A phenylalanine lies open on a strand of the target, greasy and flat, with hydrophobic neighbours that a binder can cover. The target is the CENP-V/GFA domain-containing protein from Oomycota, and the binder is a small helical protein. Everything said here about structure or binding comes from computer prediction, not from laboratory measurement.

Target sequence: MDKTVVSHSGACHCKRVKFEFDAEGDLVAFDCNCSICAMKRNIHTIVPKTAFRLLEGEDVLTTYTFNTHIAKHKFCSVCGVATRFIARINPEAVGITIACIAPGTLNNVVVQTYDGRNLLSTVS

Starting binder sequence: QSKARSFSFESDEAAFDALTSAMLMIQIMRQEGVSVQEITDDMIRRYLRKPEYRRIFREDLGMTEEEALEFVRAIVEKERRQ

Here is the predicted structure of the unmutated complex.
């Protein structure tokens, strides 16, 4: 019922990386089975870049990319927590790791699972 | 007799690119005050015709406007069932 956009806050485990982003209190998050996401157990919600603000910790953020043109994953070099990614072909898309979001502004998080190359398919 | 509906992509990267782009489109609509229940095909088409979405879906991913519409609509419908 509530469409109100709020400012969520979040951090890595050691709190050196701190950020904010604007979204509803009801979040839709996505669990994809690509190897990096599965290994990190990262589940993300997507927001536009203009809704995201890094507040602290740029100096400890490391960018991981692998292979060719895969998303840029940002993680804290001190505690190892990956706080967000930036999409490969759409740099306006920022994926926020939901486990890093402070709970005070969260009303509900719905997690949707996606199966690799056959998105939204029903397998017979 | 059963039919599987699928959106097959050439790579995990292409699938992820399509998914994140669709999710961003839907989130932008939400932030403009449009709930997922209110999203129509015409709204999706308007976004798909913007230069950035034409580049992503048609040029980079090789999807026609109608294929991209079906893909985004499927994600909208999945979110509505929540």

That phenylalanine is the target's F30, with I46 and F85 close by. In the starting model the binder's first helix lies over this patch, while its ends and its last helix reach more polar ground. Each round below mutates the baseline, meaning the best design so far.

Problem: In the first round, S8D/T20S/R30A changes the loop before helix 1, the middle of that helix and its far end. Does the design improve?

Solution: It is predicted to bind far worse, so the starting design stays the baseline. There, S8 hydrogen-bonds the target's N118, T20 packs against I46 and F85, and R30 lies against E24. The mutated design gives no placement reliable enough to read, so the contacts cannot say which mutation hurts.

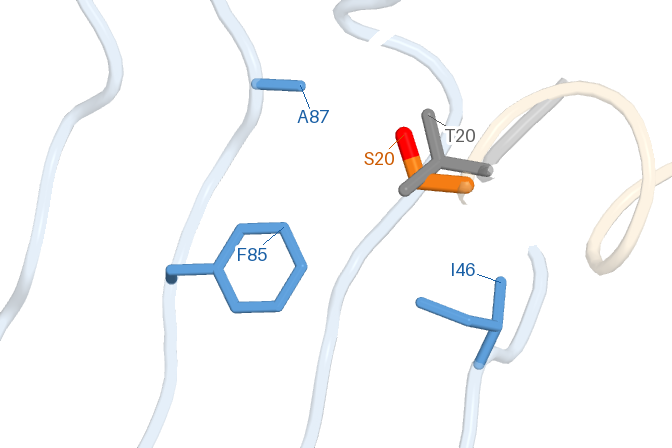
Close-up of the binder's T20S, old side chain gray and new one orange, with the target's I46, F85 and A87 in blue. In every panel, a dashed line is a polar contact in that particular model; the text goes by what most predictions agree on, which may be fewer bonds.

Problem: M23F/D60H puts an aromatic ring in the middle of helix 1 and a histidine on helix 3. What happens?

Solution: This is a better predicted binder, and it becomes the baseline. M23 touches the target's F30 and I46; F23 keeps both and adds V28 and Y114. H60 now packs on I89, which D60 only approaches, although D17 loses its salt bridge with R88. A likely reason is that the larger ring covers more of the greasy surface, but the two mutations are not tested apart.

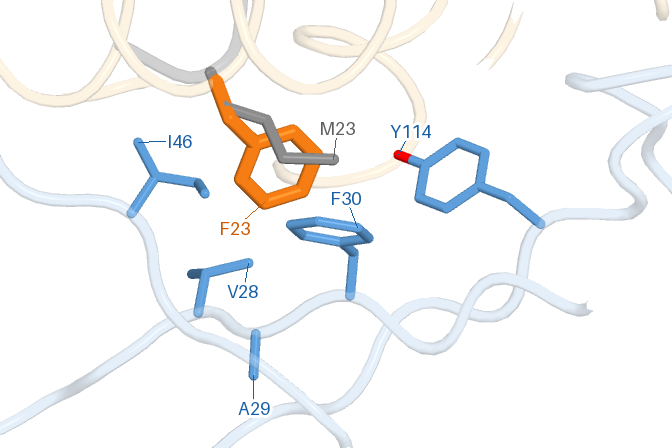
Close-up of the binder's M23F with the target's V28, A29, F30, I46 and Y114.

Problem: A15L/L19N enlarges one helix 1 side chain and makes another polar. Is that a good trade?

Solution: The pair is predicted to bind worse, and the baseline holds. L15 keeps the target's G116 and adds Y114 and D115, but N19 keeps only Y114, where L19 also covers F30 and C32. The binder's F16 and T20 lose F30 as well. Polar asparagine is probably a poor match for this hydrophobic patch.

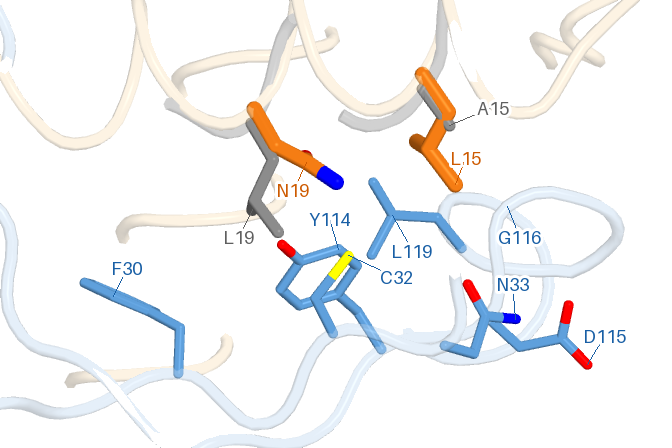
Close-up of the binder's A15L and L19N with the target's F30, C32, N33, Y114, D115, G116 and L119.

Problem: D12E/T20V/E79Q lengthens an acid at the start of helix 1, swaps a hydroxyl for a methyl mid-helix, and removes a charge on helix 4. Better or worse?

Solution: Better, by prediction, and all three mutations carry forward. E12 still packs on the target's C34 and gains a side-chain hydrogen bond to the backbone of S35. V20 covers the same F30, I46 and F85 as T20 did, and Q79 stays on V28. Valine plausibly suits its greasy neighbours better than threonine, though the gain cannot be assigned to one mutation.

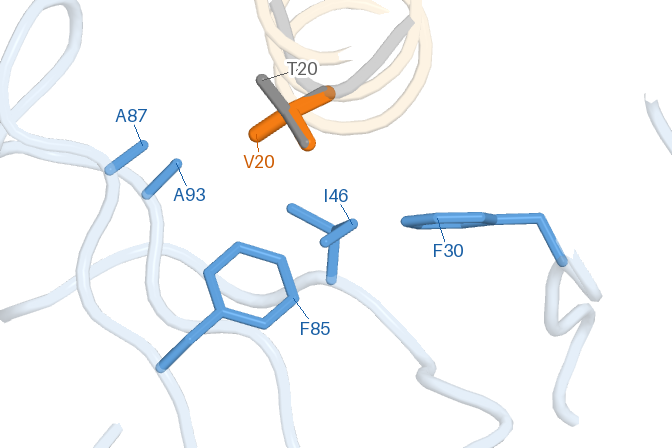
Close-up of the binder's T20V with the target's F30, I46, F85, A87 and A93.

Problem: L19W/V20M places two larger hydrophobic side chains next to each other on helix 1. Does more bulk help?

Solution: The result is a far poorer predicted binder, and the baseline stays. W19 keeps the target's Y114 but loses F30 and L119. M20 keeps F85 and picks up A87, yet gives up F30 and I46. Perhaps the added bulk does not fit the space the smaller pair fills.

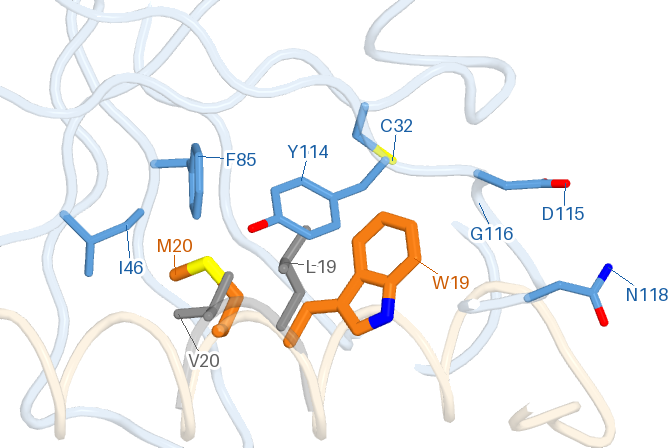
Close-up of the binder's L19W and V20M with the target's C32, I46, F85, Y114, D115, G116 and N118.

Problem: S6Y/F16M/V20I adds a ring to the N-terminal loop and reshapes two hydrophobic positions on helix 1. Where does this lead?

Solution: Predicted binding is about the same, so the baseline is kept. Y6 gains packing on the target's L120. M16 holds F30 but exchanges F85 for C32, while I20 keeps I46 and F85 and loses F30. The gains and losses may roughly cancel.

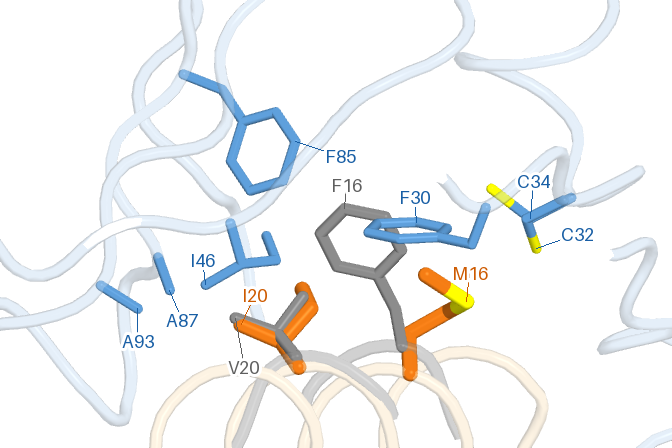
Close-up of the binder's F16M and V20I with the target's F30, C32, C34, I46, F85, A87 and A93.

Problem: R30N/G33Y alters the end of helix 1 and the loop just after it. Can the binder spare the arginine and glycine?

Solution: With both gone, it is predicted to bind worse, and the baseline is unchanged. R30 forms a salt bridge with the target's E24 and a side-chain hydrogen bond to the backbone of D26; N30 only comes near E24. The backbone hydrogen bond from G33 to the target's K3 also disappears, as does the salt bridge from the binder's E38 to K3. Uncharged asparagine cannot replace arginine's charge pairing, which probably contributes.

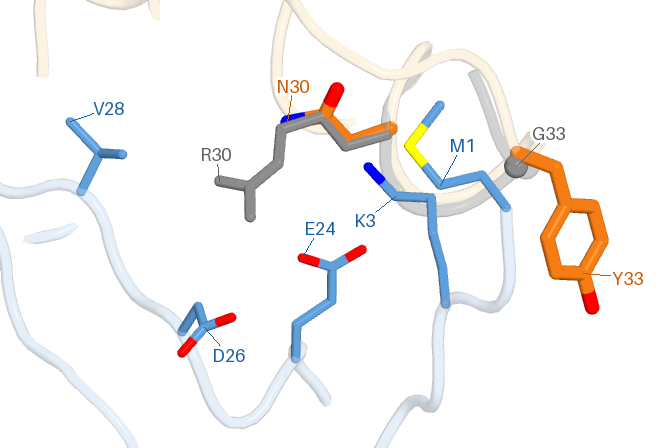
Close-up of the binder's R30N and G33Y with the target's M1, K3, E24, D26 and V28.

Problem: R5Q/E70S removes one charge from the N-terminal loop and another from helix 4. Does either matter?

Solution: Together they leave the prediction about level, and the baseline remains. R5 merely skirts the target's S121 to S124, and Q5 comes near S121 alone. Position 70 has no steady contact before or after. With so little contact at stake, a small effect is unsurprising.

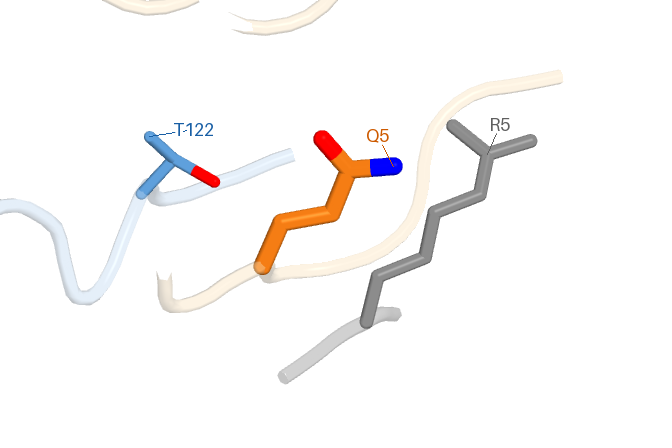
Close-up of the binder's R5Q with the target's T122, the old binder laid onto the new pose.

Problem: E13A/Q27T/R55A trims three polar side chains, two on helix 1 and one on helix 3. Are they needed?

Solution: The trimmed design is a poorer predicted binder, and it is set aside. E13 loses its hydrogen bond to the target's N67, though A13 still packs on I70. Q27's bond to E24 gives way to one from T27 to the backbone of I46. R55's side-chain bond to the backbone of I89 vanishes, since alanine has no polar group to make it. Which loss matters most is unresolved.

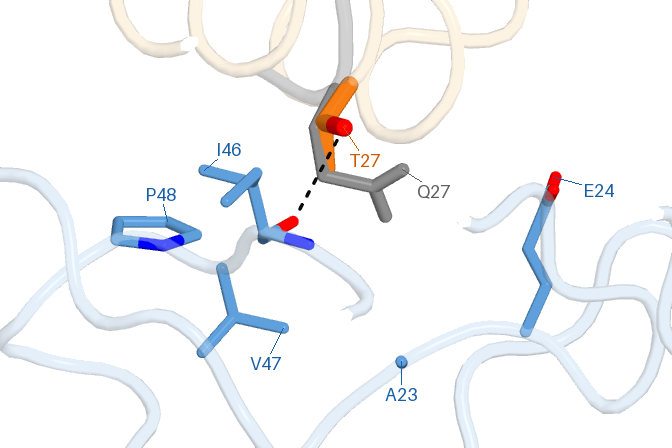
Close-up of the binder's Q27T with the target's A23, E24, I46, V47 and P48.

Problem: S6T/S8A makes two small changes in the N-terminal loop. Is the loop sensitive to them?

Solution: Apparently not: predicted binding hardly moves, and the baseline stands. T6 settles against the target's N118 where S6 only neared S121, and A8 lingers near N118 much as S8 did. These are small side chains with slight contacts, which may be why little changes.

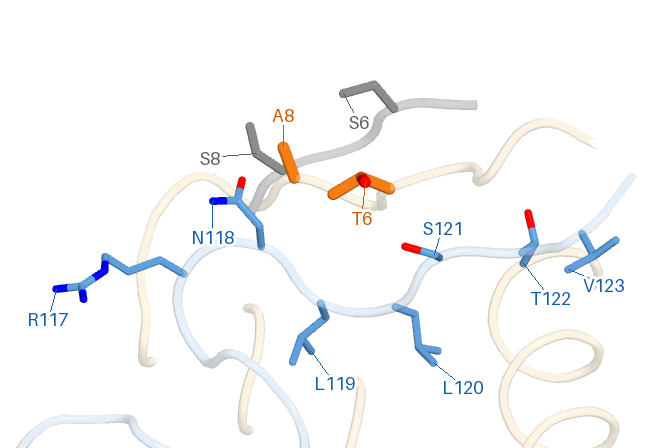
Close-up of the binder's S6T and S8A with the target's R117, N118, L119, L120, S121, T122 and V123.

Problem: F7L/I56V slims a loop phenylalanine and a helix 3 isoleucine. Does the loss of size show?

Solution: The two versions are predicted to bind about equally well, so the baseline is retained. L7 rests on the target's L120 instead of S121, and V56 keeps I89 but releases N90. Elsewhere, S21 loses its hydrogen bond to N90 while F23 gains A29. Both new side chains are still hydrophobic, which probably softens the change.

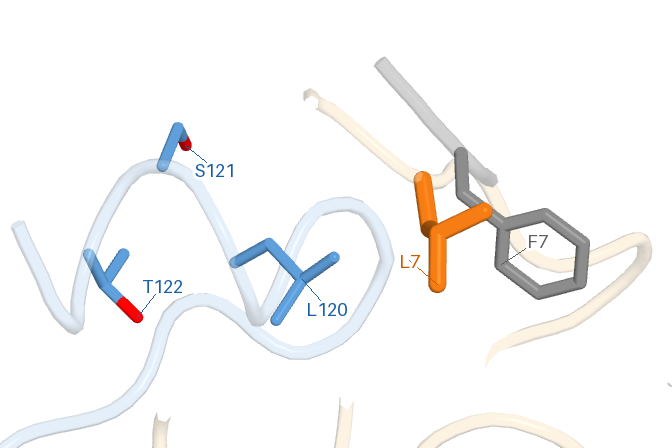
Close-up of the binder's F7L with the target's L120, S121 and T122.

Problem: A15F/S21N puts a large ring where helix 1 has only a methyl group, and lengthens a polar side chain further along. What follows?

Solution: The design is predicted to bind better and becomes the new baseline. A15 touches only the target's L119; F15 keeps it and adds C32, Y114 and G116. N21 preserves the hydrogen bond to N90. The ring's extra hydrophobic surface is a reasonable explanation, though the mutations arrive together.

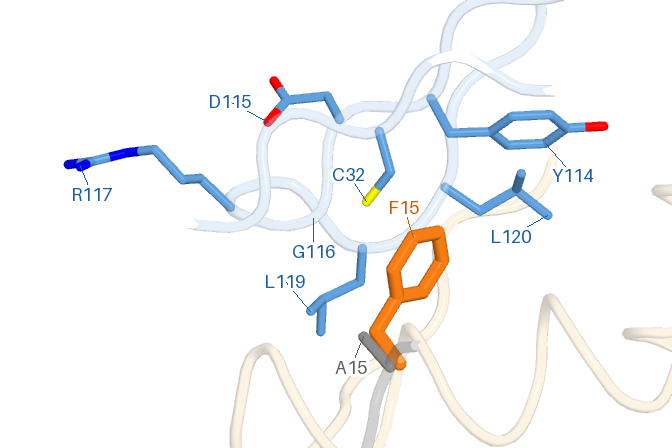
Close-up of the binder's A15F with the target's C32, Y114, D115, G116, R117, L119 and L120.

Problem: R46A/E52M changes helix 2 and helix 3, at two positions with no steady contact with the target. Can new packing help?

Solution: There is no real change in predicted binding, and the baseline keeps its place. M52 does reach the target's N90 and E92, while A46 touches nothing. Meanwhile F15 loses L119, and K78 loses its side-chain bond to the backbone of T113. These losses may offset the new packing.

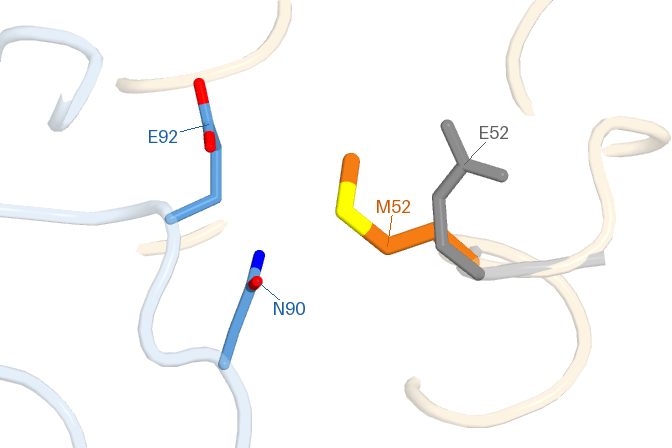
Close-up of the binder's E52M with the target's N90 and E92.

Problem: K3T/F15I/K78S changes the binder's N-terminal tail, the helix 1 ring and a helix 4 lysine. How much do they matter?

Solution: A great deal, it seems: this version is predicted to bind far worse, and the baseline stays. I15 keeps the target's L119 but loses C32, Y114 and G116. S78 retains the backbone hydrogen bond to Q112 and adds a side-chain one, yet loses its packing on Y114 and its bond to the backbone of T113. Smaller side chains probably cover too little here, but the shares of blame are unknown.

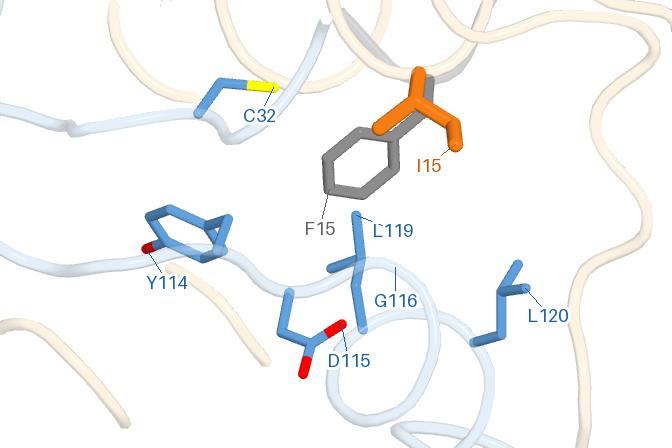
Close-up of the binder's F15I with the target's C32, Y114, D115, G116, L119 and L120.

Problem: E13R/L19V/F23Y reverses a charge, shortens a leucine and adds a hydroxyl to a ring, all on helix 1. Is the helix forgiving?

Solution: Not of this set, which makes a far poorer predicted binder and is dropped. The whole pose shifts. V19 keeps the target's F30 but loses Y114; Y23 keeps V28 and F30 but loses A29, I46 and Y114. R13 leaves I70. The polar hydroxyl may sit badly among greasy neighbours, but the shift prevents blaming any single mutation.

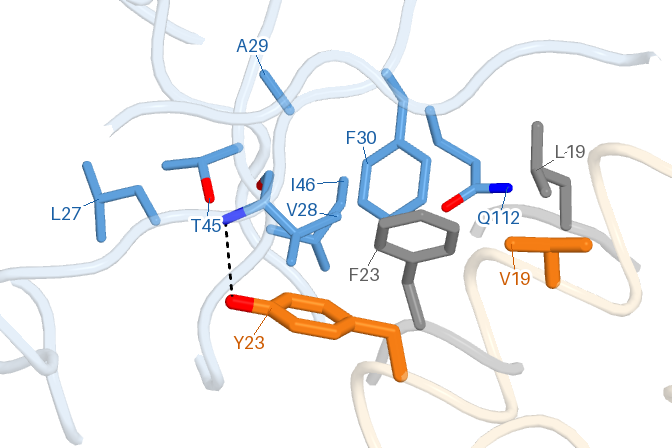
Close-up of the binder's L19V and F23Y with the target's L27, V28, A29, F30, T45, I46 and Q112.

Problem: F15N/R30H makes the helix 1 ring polar and replaces the arginine at the helix's far end. Can other chemistry do the same jobs?

Solution: The prediction says it binds worse, and the baseline remains. N15 gains a side-chain hydrogen bond to the backbone of the target's G116 but loses C32 and Y114. H30 still lies against E24, without the salt bridge or the bond to D26's backbone. The new hydrogen bond probably does not repay the lost hydrophobic contact and charge pairing.

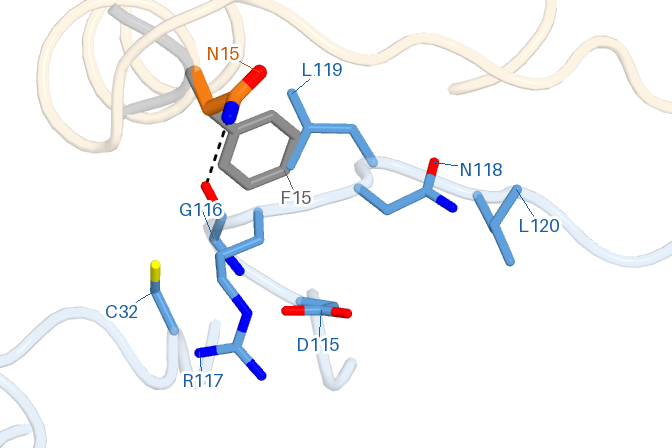
Close-up of the binder's F15N with the target's C32, D115, G116, R117, N118, L119 and L120.

Problem: I56N/F71K brings polar chemistry to hydrophobic positions on helices 3 and 4. Does the edge of the interface accept it?

Solution: This pair is predicted to bind worse, leaving the baseline in place. N56 still touches the target's I89 and N90, but K71 loses L120 and only nears T122. A charged lysine is likely a poor partner for a leucine, though the contribution of N56 is not separated.

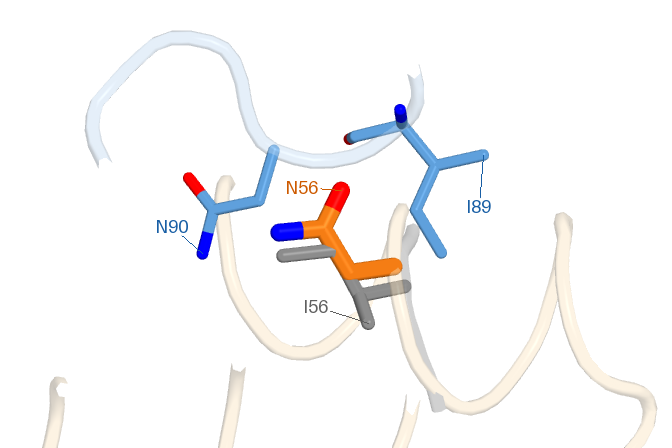
Close-up of the binder's I56N with the target's I89 and N90.

The best design overall is therefore the one carrying M23F/D60H, D12E/T20V/E79Q and A15F/S21N, and it is predicted to bind far better than the start.

Final binder sequence: QSKARSFSFESEEAFFDALVNAFLMIQIMRQEGVSVQEITDDMIRRYLRKPEYRRIFREHLGMTEEEALEFVRAIVEKQRRQ

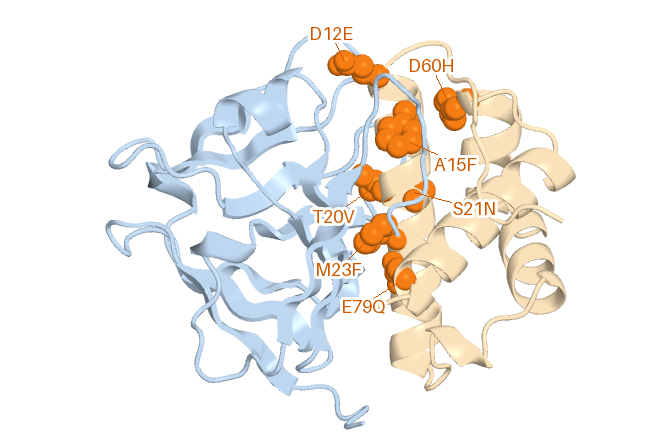
The whole final complex, target pale blue and binder pale orange, with the side chains that differ from the start as orange spheres.

What does this target want from a binder? The predictions favor a first helix that lays a hydrophobic face over F30, I46, F85 and Y114. Phenylalanine looks best at positions 15 and 23: leucine, isoleucine and asparagine at 15, and tyrosine at 23, all appear in designs that fall behind. Position 19 favors leucine, since asparagine, tryptophan and valine each lose part of its contact with F30, L119 or Y114. Position 20 favors a medium-sized, branched hydrophobic side chain; valine and isoleucine serve about equally, while serine and methionine come with large drops.

Around that core, the predictions favor matched polar chemistry. Arginine at 30 answers the acidic E24, and alanine, asparagine and histidine there all accompany losses. Glutamate at 12 and lysine at 78 also have useful contacts to keep. Position 56 seems to accept isoleucine or valine against I89. The N-terminal loop tolerates several small changes.

What to avoid is polar groups facing the greasy patch, bulk forced in beside position 19, and loss of the charge that meets E24. Nearly all these mutations were tried in company, so each lesson is a lean, not a proof.